The target was a bacterial AMP-activated protein kinase glycogen-binding domain-containing protein.

Target sequence: MLTMKKNGNRVWVTFTFSPTYSVEDVAVSGEWNEWKEEPMKQKKNGDYYITKILRAGDSFQFGYKVNQNDWLTEEACPSVPTVYASQNSLLTL

Starting antibody Fv, numbered sequentially along each chain: VH: QVQLQQSGPRLVRPSQTLSLTCAISGDSISNRNFYWSWIRQSPSRGLEWLGRTNNRGTWKNKYAVSVESRITVNPDTSRNQFTLQLNSVTPEDTALYYCARAPYGGPPLSFFDYWGQGTLVTVSS VL: QSALTQPASVSGSPGQSITISCTGTSSDVGLINRLHWYQQHPDKAPKVLLYEVSKRPSGVSSRFSGSKSGNTASLTISGLQAEDQADYHCQSYDDDLRLVFGGGTKLTVL

Structure prediction before any mutation:
């Protein structure tokens, strides 16, 4: 799930991942920092979240690395294919 | 099928610039789904990634720390090729040089799926 | 900037299983999850053998398998054959996502 708060040319983007199976960690990874994995924080309800400040007018491919193995897309975003039959989410700001 | 064909001099004098070319057939240098890299191999250092270029609307470059002050990787869209330029070479730059292609995206699939034939470059006076 | 350590050589006899290790110095297990293996025969360019630790490209024998534990990735070759005699390289990323190779391992089939 994504929430966005725009302020001028900046957008506060909050990513929320709600686990549907046993999850020990989640990281977000996207084009904004050349695909570095950034660990997400866990809320008391079990959801994982992170907030990024990104530039309005940009777009980025991204996804979630779950349990250091599974690559999952964001349901709130369009998906784009990759070369070897995986998919990324597309964030448009 | 994709092929990478290398060309360039095999002997370069110290302090000069090493220049190599990688011509691409079966794909486009402008393909947004790939990185285009230079890698070298020597007995003392093994395989060493030098740098890459890729097209994501604009051309982006990334270089290894060890050579970043001396290296340039240039795409040439009109000839469907890319070049390595390594300035101020020393005998430590003697190596077998490869060009290679890698997938773009995440998880980063930056394994090299096609390689050039290799060019042995000797740096000596 | 070789952050990946491999044994310099390993040997085995036909039909045996052997394992080649690749150990990172980083505490970030995510970098080991993005580790690839290449096979290189004499006078030829490297060829991708496994990607993302354990995934096999089309055309790679199931005799080649990969695993990880902590900061170490392992390539296992079962049913060793003469044509498996080659150099084997691991490749991953440093902290700035620059590409790095291990030092390479020469496999000798006895």
């Amino acid at each position: 799930m994504l929430t966005m708060k725009k302020n001028g040319n900046r957008v506060w983007v909050t990513f929320t991942f709600s686990p549907t199976y046993s999850v020990e960690d989640v990281a977000v990874s996207g084009e904004w920092n050349e695909w570095k994995e950034e660990p997400m924080k866990q809320k008391k309800n079990g959801d994982y979240y992170i907030t990024k400040i990104l530039r309005a007018g940009d777009s980025f491919q991204f996804g979630y690395k779950v349990n250091q193995n599974d690559w999952l897309t964001e349901e709130a975003c369009p998906s784009v294919p990759t070369v070897y039959a995986s998919q990324n989410s597309l964030l448009t700001l | 099928q994709v092929q990478l064909q290398q060309s360039g001099p095999r002997l370069v004098r110290p302090s000069q610039t090493l220049s190599l070319t990688c011509a691409i057939s079966g794909d486009s240098i402008s393909n947004r789904n790939f990185y285009w890299s230079w890698i070298r191999q020597s007995p003392s250092r093994g395989l060493e990634w030098l740098g890459r270029t890729n097209n994501r609307g604009t051309w982006k470059n990334k270089y290894a720390v060890s050579v970043e002050s001396r290296i340039t990787v240039n795409p040439d869209t009109s000839r469907n090729q890319f070049t390595l330029q390594l300035n101020s070479v020393t005998p430590e730059d003697t190596a077998l040089y490869y060009c290679a292609r890698a997938p773009y995206g995440g998880p980063p699939l930056s394994f090299f799926d096609y390689w050039g034939q290799g060019t042995l470059v000797t740096v000596s006076s | 900037q070789s952050a990946l350590t491999q044994p310099a050589s390993v040997s085995g006899s036909p039909g045996q299983s052997i394992t080649i290790s690749c150990t990172g110095t980083s505490s970030d297990v995510g970098l080991i999850n993005r580790l690839h293996w290449y096979q290189q025969h004499p006078d030829k360019a490297p060829k991708v053998l496994l990607y993302e630790v354990s995934k096999r490209p089309s055309g790679v024998s199931s005799r080649f398998s990969g695993s990880k534990s902590g900061n170490t990735a392992s390539l296992t070759i079962s049913g060793l054959q003469a044509e498996d005699q080659a150099d084997y390289h691991c490749q991953s990323y440093d902290d700035d996502l620059r590409l790095v190779f291990g030092g390479g391992t020469k496999l000798t089939v006895l």

Every structure and binding outcome described here was predicted by computer rather than measured.

## Design 1: heavy N33Y

Heavy Asn33 in CDR-H1 rested against target Val83. With the swap N33Y, predicted affinity fell, and the starting antibody remained the parent. The model could not place the variant reliably, so no contacts explained the loss.

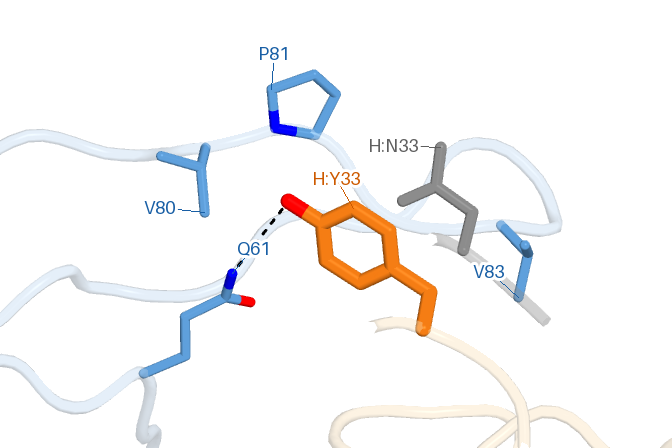
Heavy N33Y near target Gln61 and Val83, with the old side chain gray, the new one orange and target residues blue. These views use one predicted model apiece and draw its polar contacts as dashes; the text counts only contacts that most of the models share.

## Design 2: heavy P103V, L109Y, F111I and light R34K

In CDR-H3, heavy Pro103 lay against target Val83 and Tyr84, heavy Phe111 leaned on that same tyrosine, and heavy Leu109 grazed it. Light Arg34 in CDR-L1 formed a salt bridge with target Glu37. Swapping all four brought a large predicted loss. No convincing complex emerged, and no single swap could be blamed.

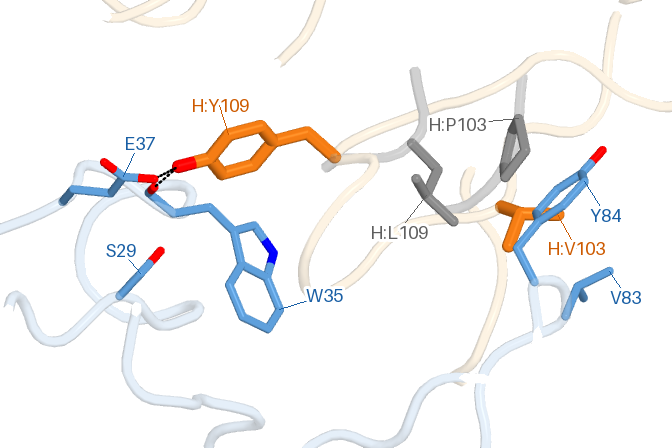
Heavy L109Y and P103V with target Trp35, Glu37, Val83 and Tyr84.

## Design 3: heavy P103V

Here P103V stood alone, replacing the heavy-chain proline beside target Val83 and Tyr84. Computed binding went down. The docking was uncertain, but since valine is also hydrophobic, proline's ring shape or its restraint on the backbone may have been what mattered.

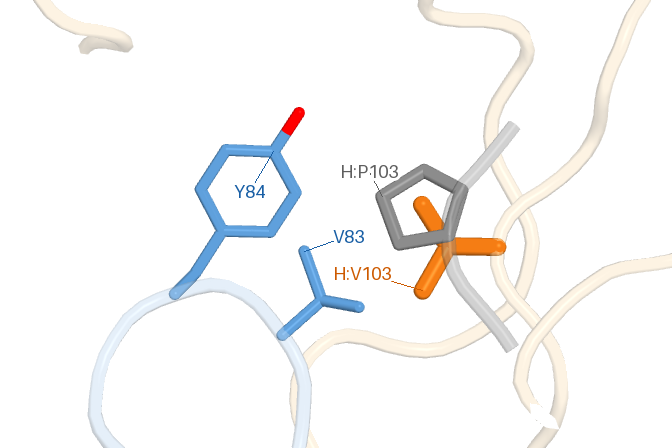
Heavy P103V beside target Val83 and Tyr84.

## Design 4: light S54T

Light Ser54 in CDR-L2 had no lasting contact with the target. Swapping it for threonine was predicted to be neutral, and the parent was kept. The threonine brushed target Asn69, and the backbone of heavy Gly105 gained a hydrogen bond to target Trp35. An extra methyl group at the rim apparently counted for little.

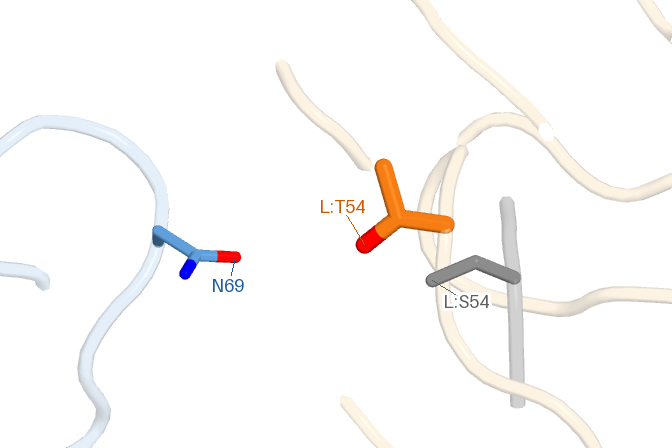
Light S54T beside target Asn69.

## Design 5: heavy R56N, G106I, L109F and light L97Q

Heavy Arg56 in CDR-H2 formed a salt bridge with target Glu31. In CDR-H3, heavy Gly106 skimmed target Trp35, Trp71, Thr82, Ser86 and Asn88, and heavy Leu109 grazed target Tyr84. Light Leu97 in CDR-L3 lay against target Trp35 and Lys36. The four swaps together were disfavored by the calculation and left no dependable binding geometry. A lost charge pair or crowding at the glycine could have contributed, but neither was isolated.

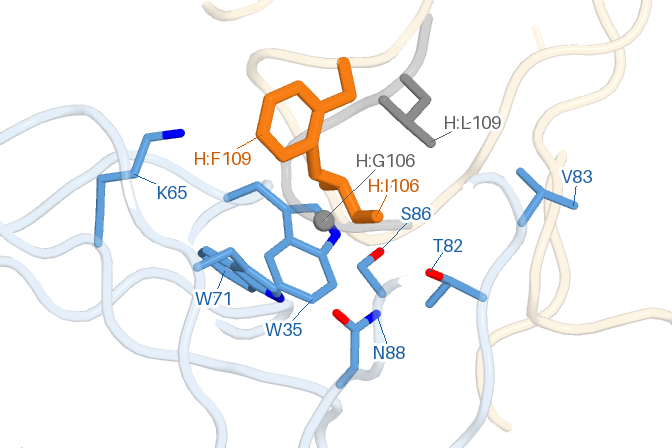
Heavy G106I and L109F among target residues including Trp35, Trp71 and Thr82.

## Design 6: heavy P103A

P103A put a smaller side chain where heavy Pro103 met target Val83 and Tyr84. Predicted affinity fell sharply, and the model found no clear placement. With both valine and alanine disfavored, the position seemed to depend on proline itself, perhaps to shape CDR-H3.

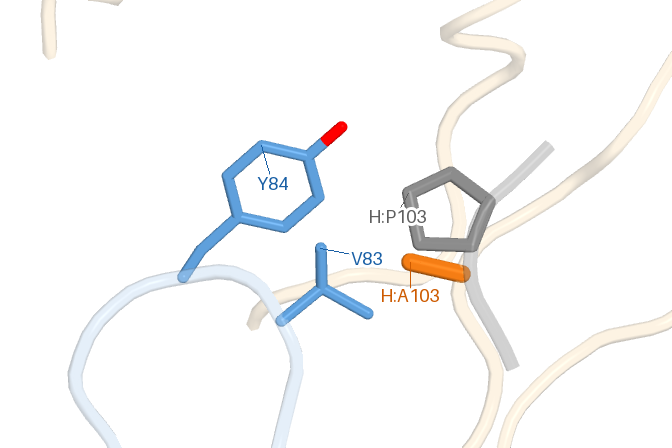
Heavy P103A with target Val83 and Tyr84.

## Design 7: heavy G105A

Heavy Gly105 in CDR-H3 lightly touched target Trp35 and Asn88. Adding a methyl group through G105A was predicted to be deleterious. The alanine packed against target Thr82, but light Asn33 lost its hydrogen bond to the backbone of target Gln68. Even this small addition may have disturbed how the loops sat.

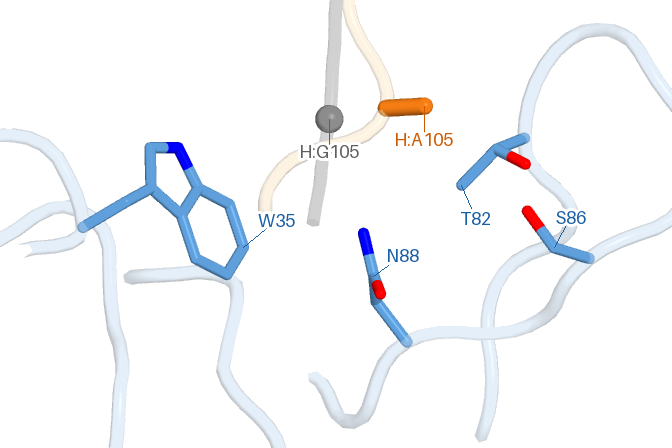
Heavy G105A amid target Trp35, Thr82, Ser86 and Asn88.

## Design 8: heavy N33Y and light V29K

Heavy Asn33, against target Val83, again became tyrosine, while light Val29 in CDR-L1, just within reach of target Gln68, became lysine. The pair gave a predicted gain and became the parent.

The tyrosine hydrogen-bonded to target Gln61 and packed against target Gln61 and Thr82, whereas the lysine found no steady partner. Target Glu31 gained a salt bridge with heavy Arg32 and packing from heavy Arg56, while heavy Tyr104 left it to hydrogen-bond with target Glu34. Light Asn33 lost its bond to target Gln68. The rearranged contacts plausibly helped, but N33Y alone had been disfavored and V29K was never tried alone, so the credit belonged to the combination.

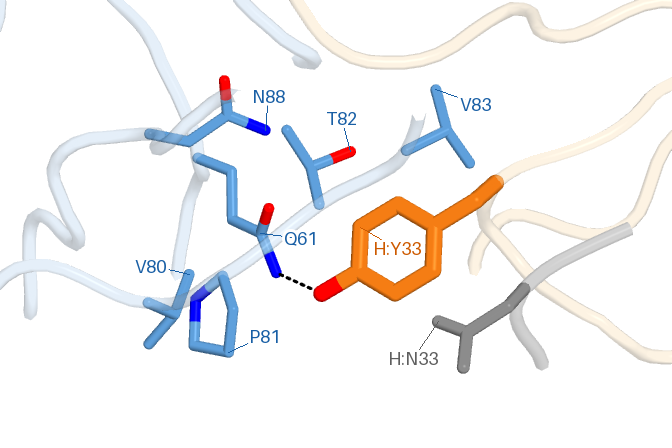
Heavy N33Y with target residues including Gln61, Thr82 and Val83.

## Design 9: heavy D113R

Heavy Asp113 in CDR-H3 hydrogen-bonded to target Tyr84. When D113R reversed its charge, computed binding went down steeply. The arginine held no contact, the antibody shifted, and the links from heavy Arg32 to target Glu31 and from heavy Tyr33 to target Thr82 broke, as did that tyrosine's hydrogen bond. A short acceptor for the hydroxyl of target Tyr84 probably helped anchor the whole orientation.

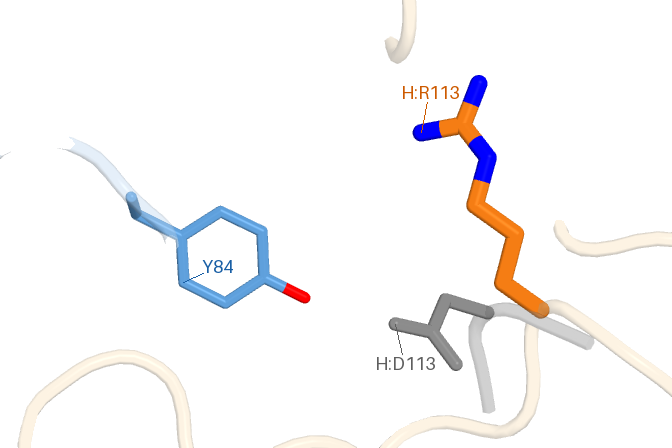
Heavy D113R beside target Tyr84.

## Design 10: heavy Y33N, P103L and light Y93R, L99R

Heavy Tyr33 engaged target Gln61 and Thr82, and heavy Pro103 met target Val83 and Tyr84. In CDR-L3, light Tyr93 grazed target Glu37, while light Leu99 had no steady partner. The calculation strongly disfavored this set of swaps.

Heavy Asn33 only brushed target Gln61, and heavy Leu103 kept the proline's partners. Light Arg93 bonded to the backbone of target Trp35, and light Arg99 stayed unengaged. Elsewhere, target Glu34 changed partners and light Glu52 lost a salt bridge with target Lys65. Removing the proline was a plausible cause, given the earlier designs, but could not be separated from the rest.

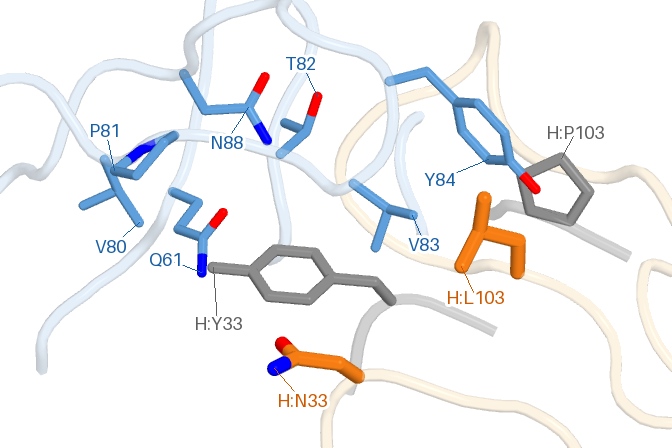
Heavy Y33N and P103L with target Gln61, Thr82, Val83 and Tyr84.

## Design 11: heavy R32G

R32G removed the heavy CDR-H1 side chain that paired with target Glu31. The result was a predicted loss. The glycine made no lasting contact and the antibody moved: heavy Tyr33 lost its hydrogen bond to target Gln61, and heavy Tyr104 returned to target Glu31. The salt bridge had probably helped hold the parent's arrangement.

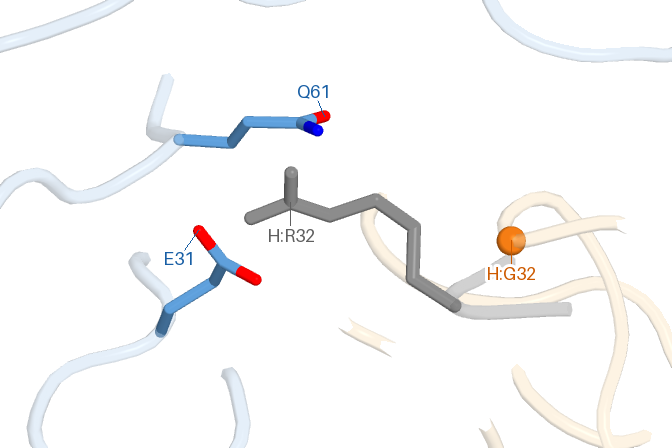
Heavy R32G near target Glu31 and Gln61.

## Design 12: heavy G106V

The backbone of heavy Gly106 hydrogen-bonded to target Thr82. Valine there was predicted to be highly deleterious. It packed against target Thr82 and Val83, and heavy Gly105 gained a bond to target Asn88, but the original hydrogen bond disappeared and heavy Pro103 came away from target Val83. The branched side chain likely distorted a close-fitting turn.

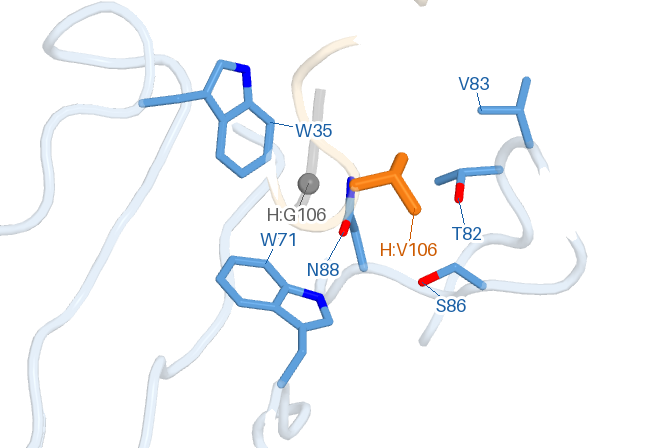
Heavy G106V among target residues including Trp71, Thr82 and Val83.

## Design 13: heavy P107K

Heavy Pro107 in CDR-H3 sat against target Trp71 and Ser86. With lysine in its place, predicted affinity fell a long way. No reliable complex was available to inspect, but a flexible, charged chain was presumably a poor substitute for a rigid ring against tryptophan.

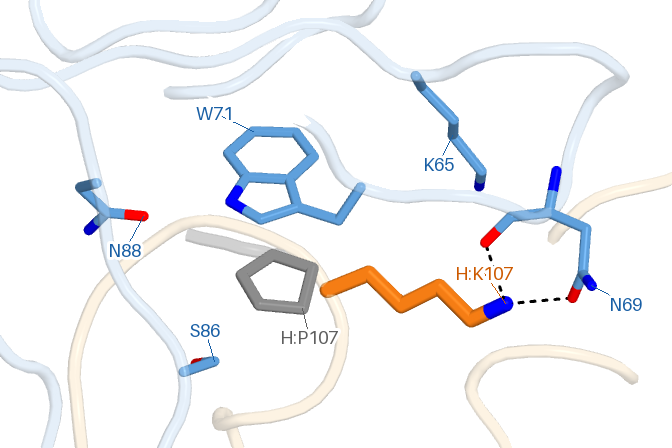
Heavy P107K near target Lys65, Trp71 and Ser86.

## Design 14: heavy G106E

Heavy Gly106, bonded through its backbone to target Thr82, was next swapped for glutamate. The predicted loss was large, and the binding mode was unresolved. Since hydrophobic and acidic replacements had both been disfavored, limited room or a need for glycine's backbone freedom seemed likelier than charge alone.

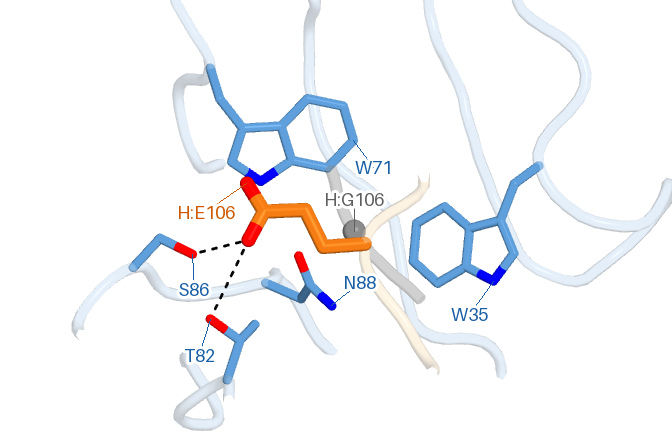
Heavy G106E amid target Trp35, Trp71, Thr82, Ser86 and Asn88.

## Design 15: heavy G105W

G105W placed the largest side chain where heavy Gly105 skimmed target Trp35, Thr82 and Asn88. Computed binding went far down, with no trustworthy docking. Together with the alanine result, this suggested little tolerance for a side chain here.

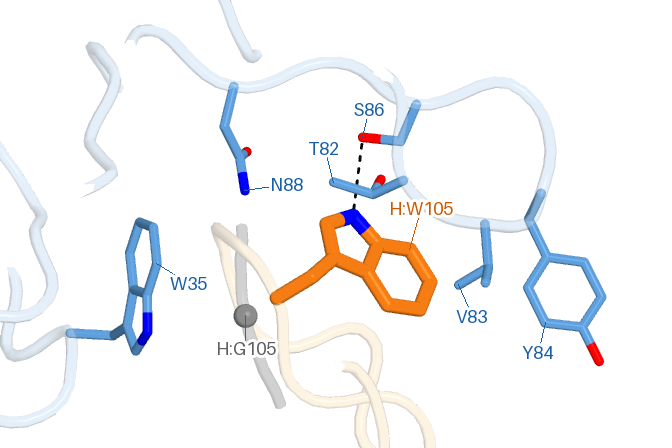
Heavy G105W among target residues including Trp35, Thr82 and Asn88.

## Design 16: light G30K

Light Gly30 in CDR-L1 made no consistent contact with the target. The swap to lysine was predicted to be beneficial and was carried forward. The lysine just reached target Gln68, and light Asn33 regained its bond to that residue's backbone. CDR-H3 also resettled: the heavy Pro107 backbone bonded to target Ser86, and heavy Pro108 moved from target Trp71 to Tyr84, while heavy Pro103 and Gly106 released target Val83 and Thr82, respectively. With so slight a direct contact, the benefit may have been indirect.

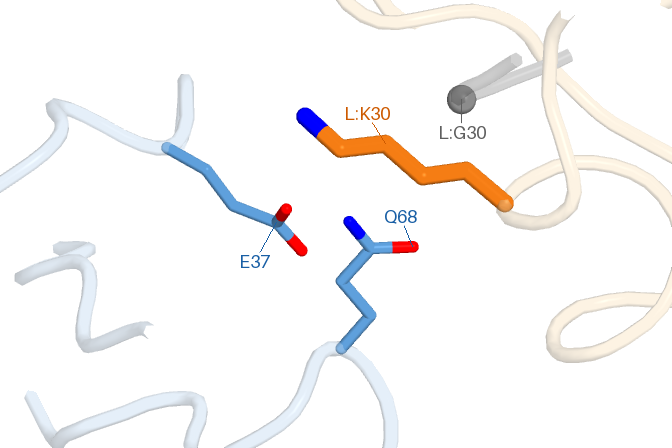
Light G30K with target Glu37 and Gln68.

## Design 17: heavy Y104F

Heavy Tyr104 in CDR-H3 hydrogen-bonded to target Glu34 and lay against target Trp35. When Y104F removed its hydroxyl, predicted affinity rose, making this design the parent. The phenylalanine packed against both residues, and its backbone bonded to target Trp35. The heavy Gly105 backbone also bonded to target Asn88, and light Leu97 settled against target Lys36. The ring may have seated better without a hydroxyl to satisfy.

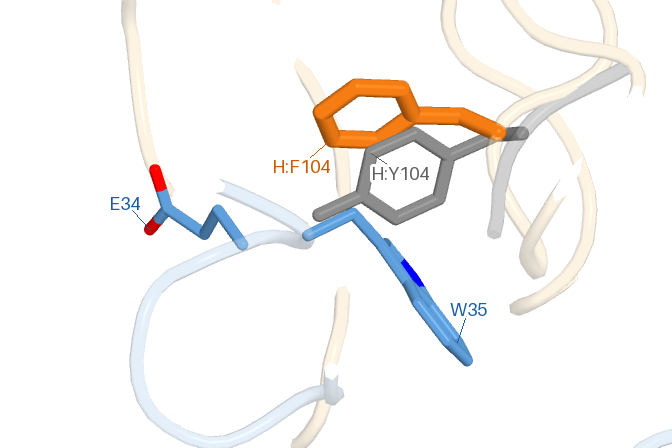
Heavy Y104F beside target Glu34 and Trp35.

## Design 18: heavy Y35A, N54H, N55Y and light K29V

Heavy Tyr35 in CDR-H1 and heavy Asn54 and Asn55 in CDR-H2 had no steady target contacts, while light Lys29, here returned to valine, grazed target Gln68. The calculation favored the combination, and all four swaps were kept.

Heavy His54 hydrogen-bonded to target Glu34, heavy Ala35 and Tyr55 remained unengaged, and light Val29 still brushed target Gln68. Heavy Arg56 gained a bond to the backbone of target Ser59, while heavy Phe104 lost its backbone bond. The histidine offered the most visible explanation, though it was not isolated. Light Lys29 was evidently dispensable in this setting.

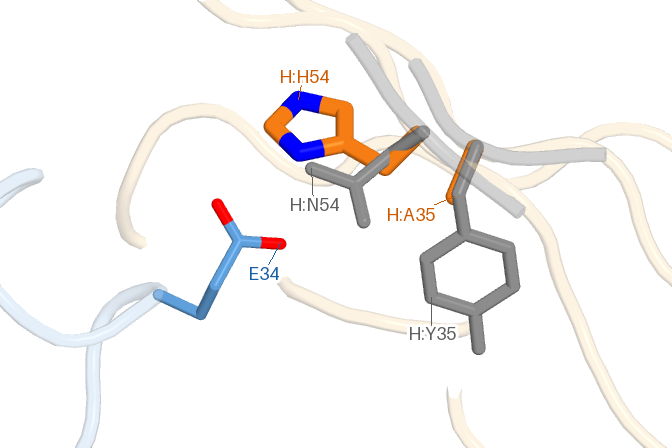
Heavy N54H and Y35A with target Glu34.

## What the predictions favored

Design 18 was the best overall, with a large predicted gain over the start. It carried heavy N33Y, Y35A, N54H, N55Y and Y104F, plus light G30K.

Final sequence: VH: QVQLQQSGPRLVRPSQTLSLTCAISGDSISNRYFAWSWIRQSPSRGLEWLGRTHYRGTWKNKYAVSVESRITVNPDTSRNQFTLQLNSVTPEDTALYYCARAPFGGPPLSFFDYWGQGTLVTVSS VL: QSALTQPASVSGSPGQSITISCTGTSSDVKLINRLHWYQQHPDKAPKVLLYEVSKRPSGVSSRFSGSKSGNTASLTISGLQAEDQADYHCQSYDDDLRLVFGGGTKLTVL

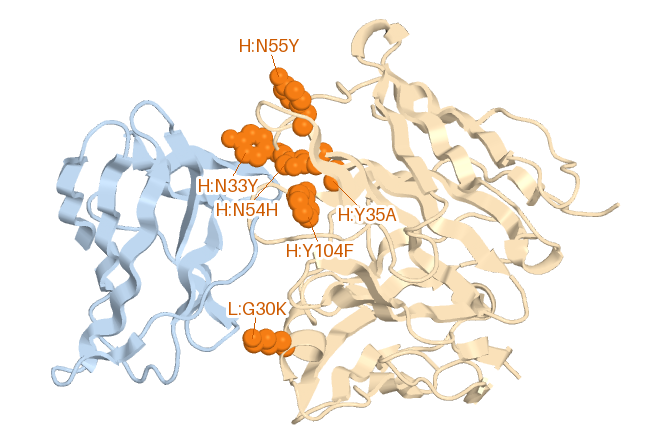
The final complex, with the target pale blue, the antibody pale orange and side chains that differ from the start as orange spheres.

The predictions favored a closely fitted heavy CDR-H3: prolines at 103 and 107 against target Tyr84 and Trp71, glycines at 105 and 106, and phenylalanine rather than tyrosine at 104 against target Glu34 and Trp35. Heavy Asp113 supplied a short hydrogen-bond acceptor for target Tyr84, which heavy Pro108, heavy Phe111 and light Tyr51 also surrounded.

Around that core, they favored basic or hydrogen-bonding partners for the target's glutamates: heavy Arg32 and Arg56 for Glu31, heavy His54 for Glu34 and light Arg34 for Glu37, although only heavy Arg32 was tested alone. Light Lys30 suited the edge near target Gln68, while heavy Tyr33 near target Gln61 was favored only in combination.

The calculation argued against replacing heavy Pro103 or Pro107, adding side chains at heavy Gly105 or Gly106, reversing the charge of heavy Asp113, or removing heavy Arg32.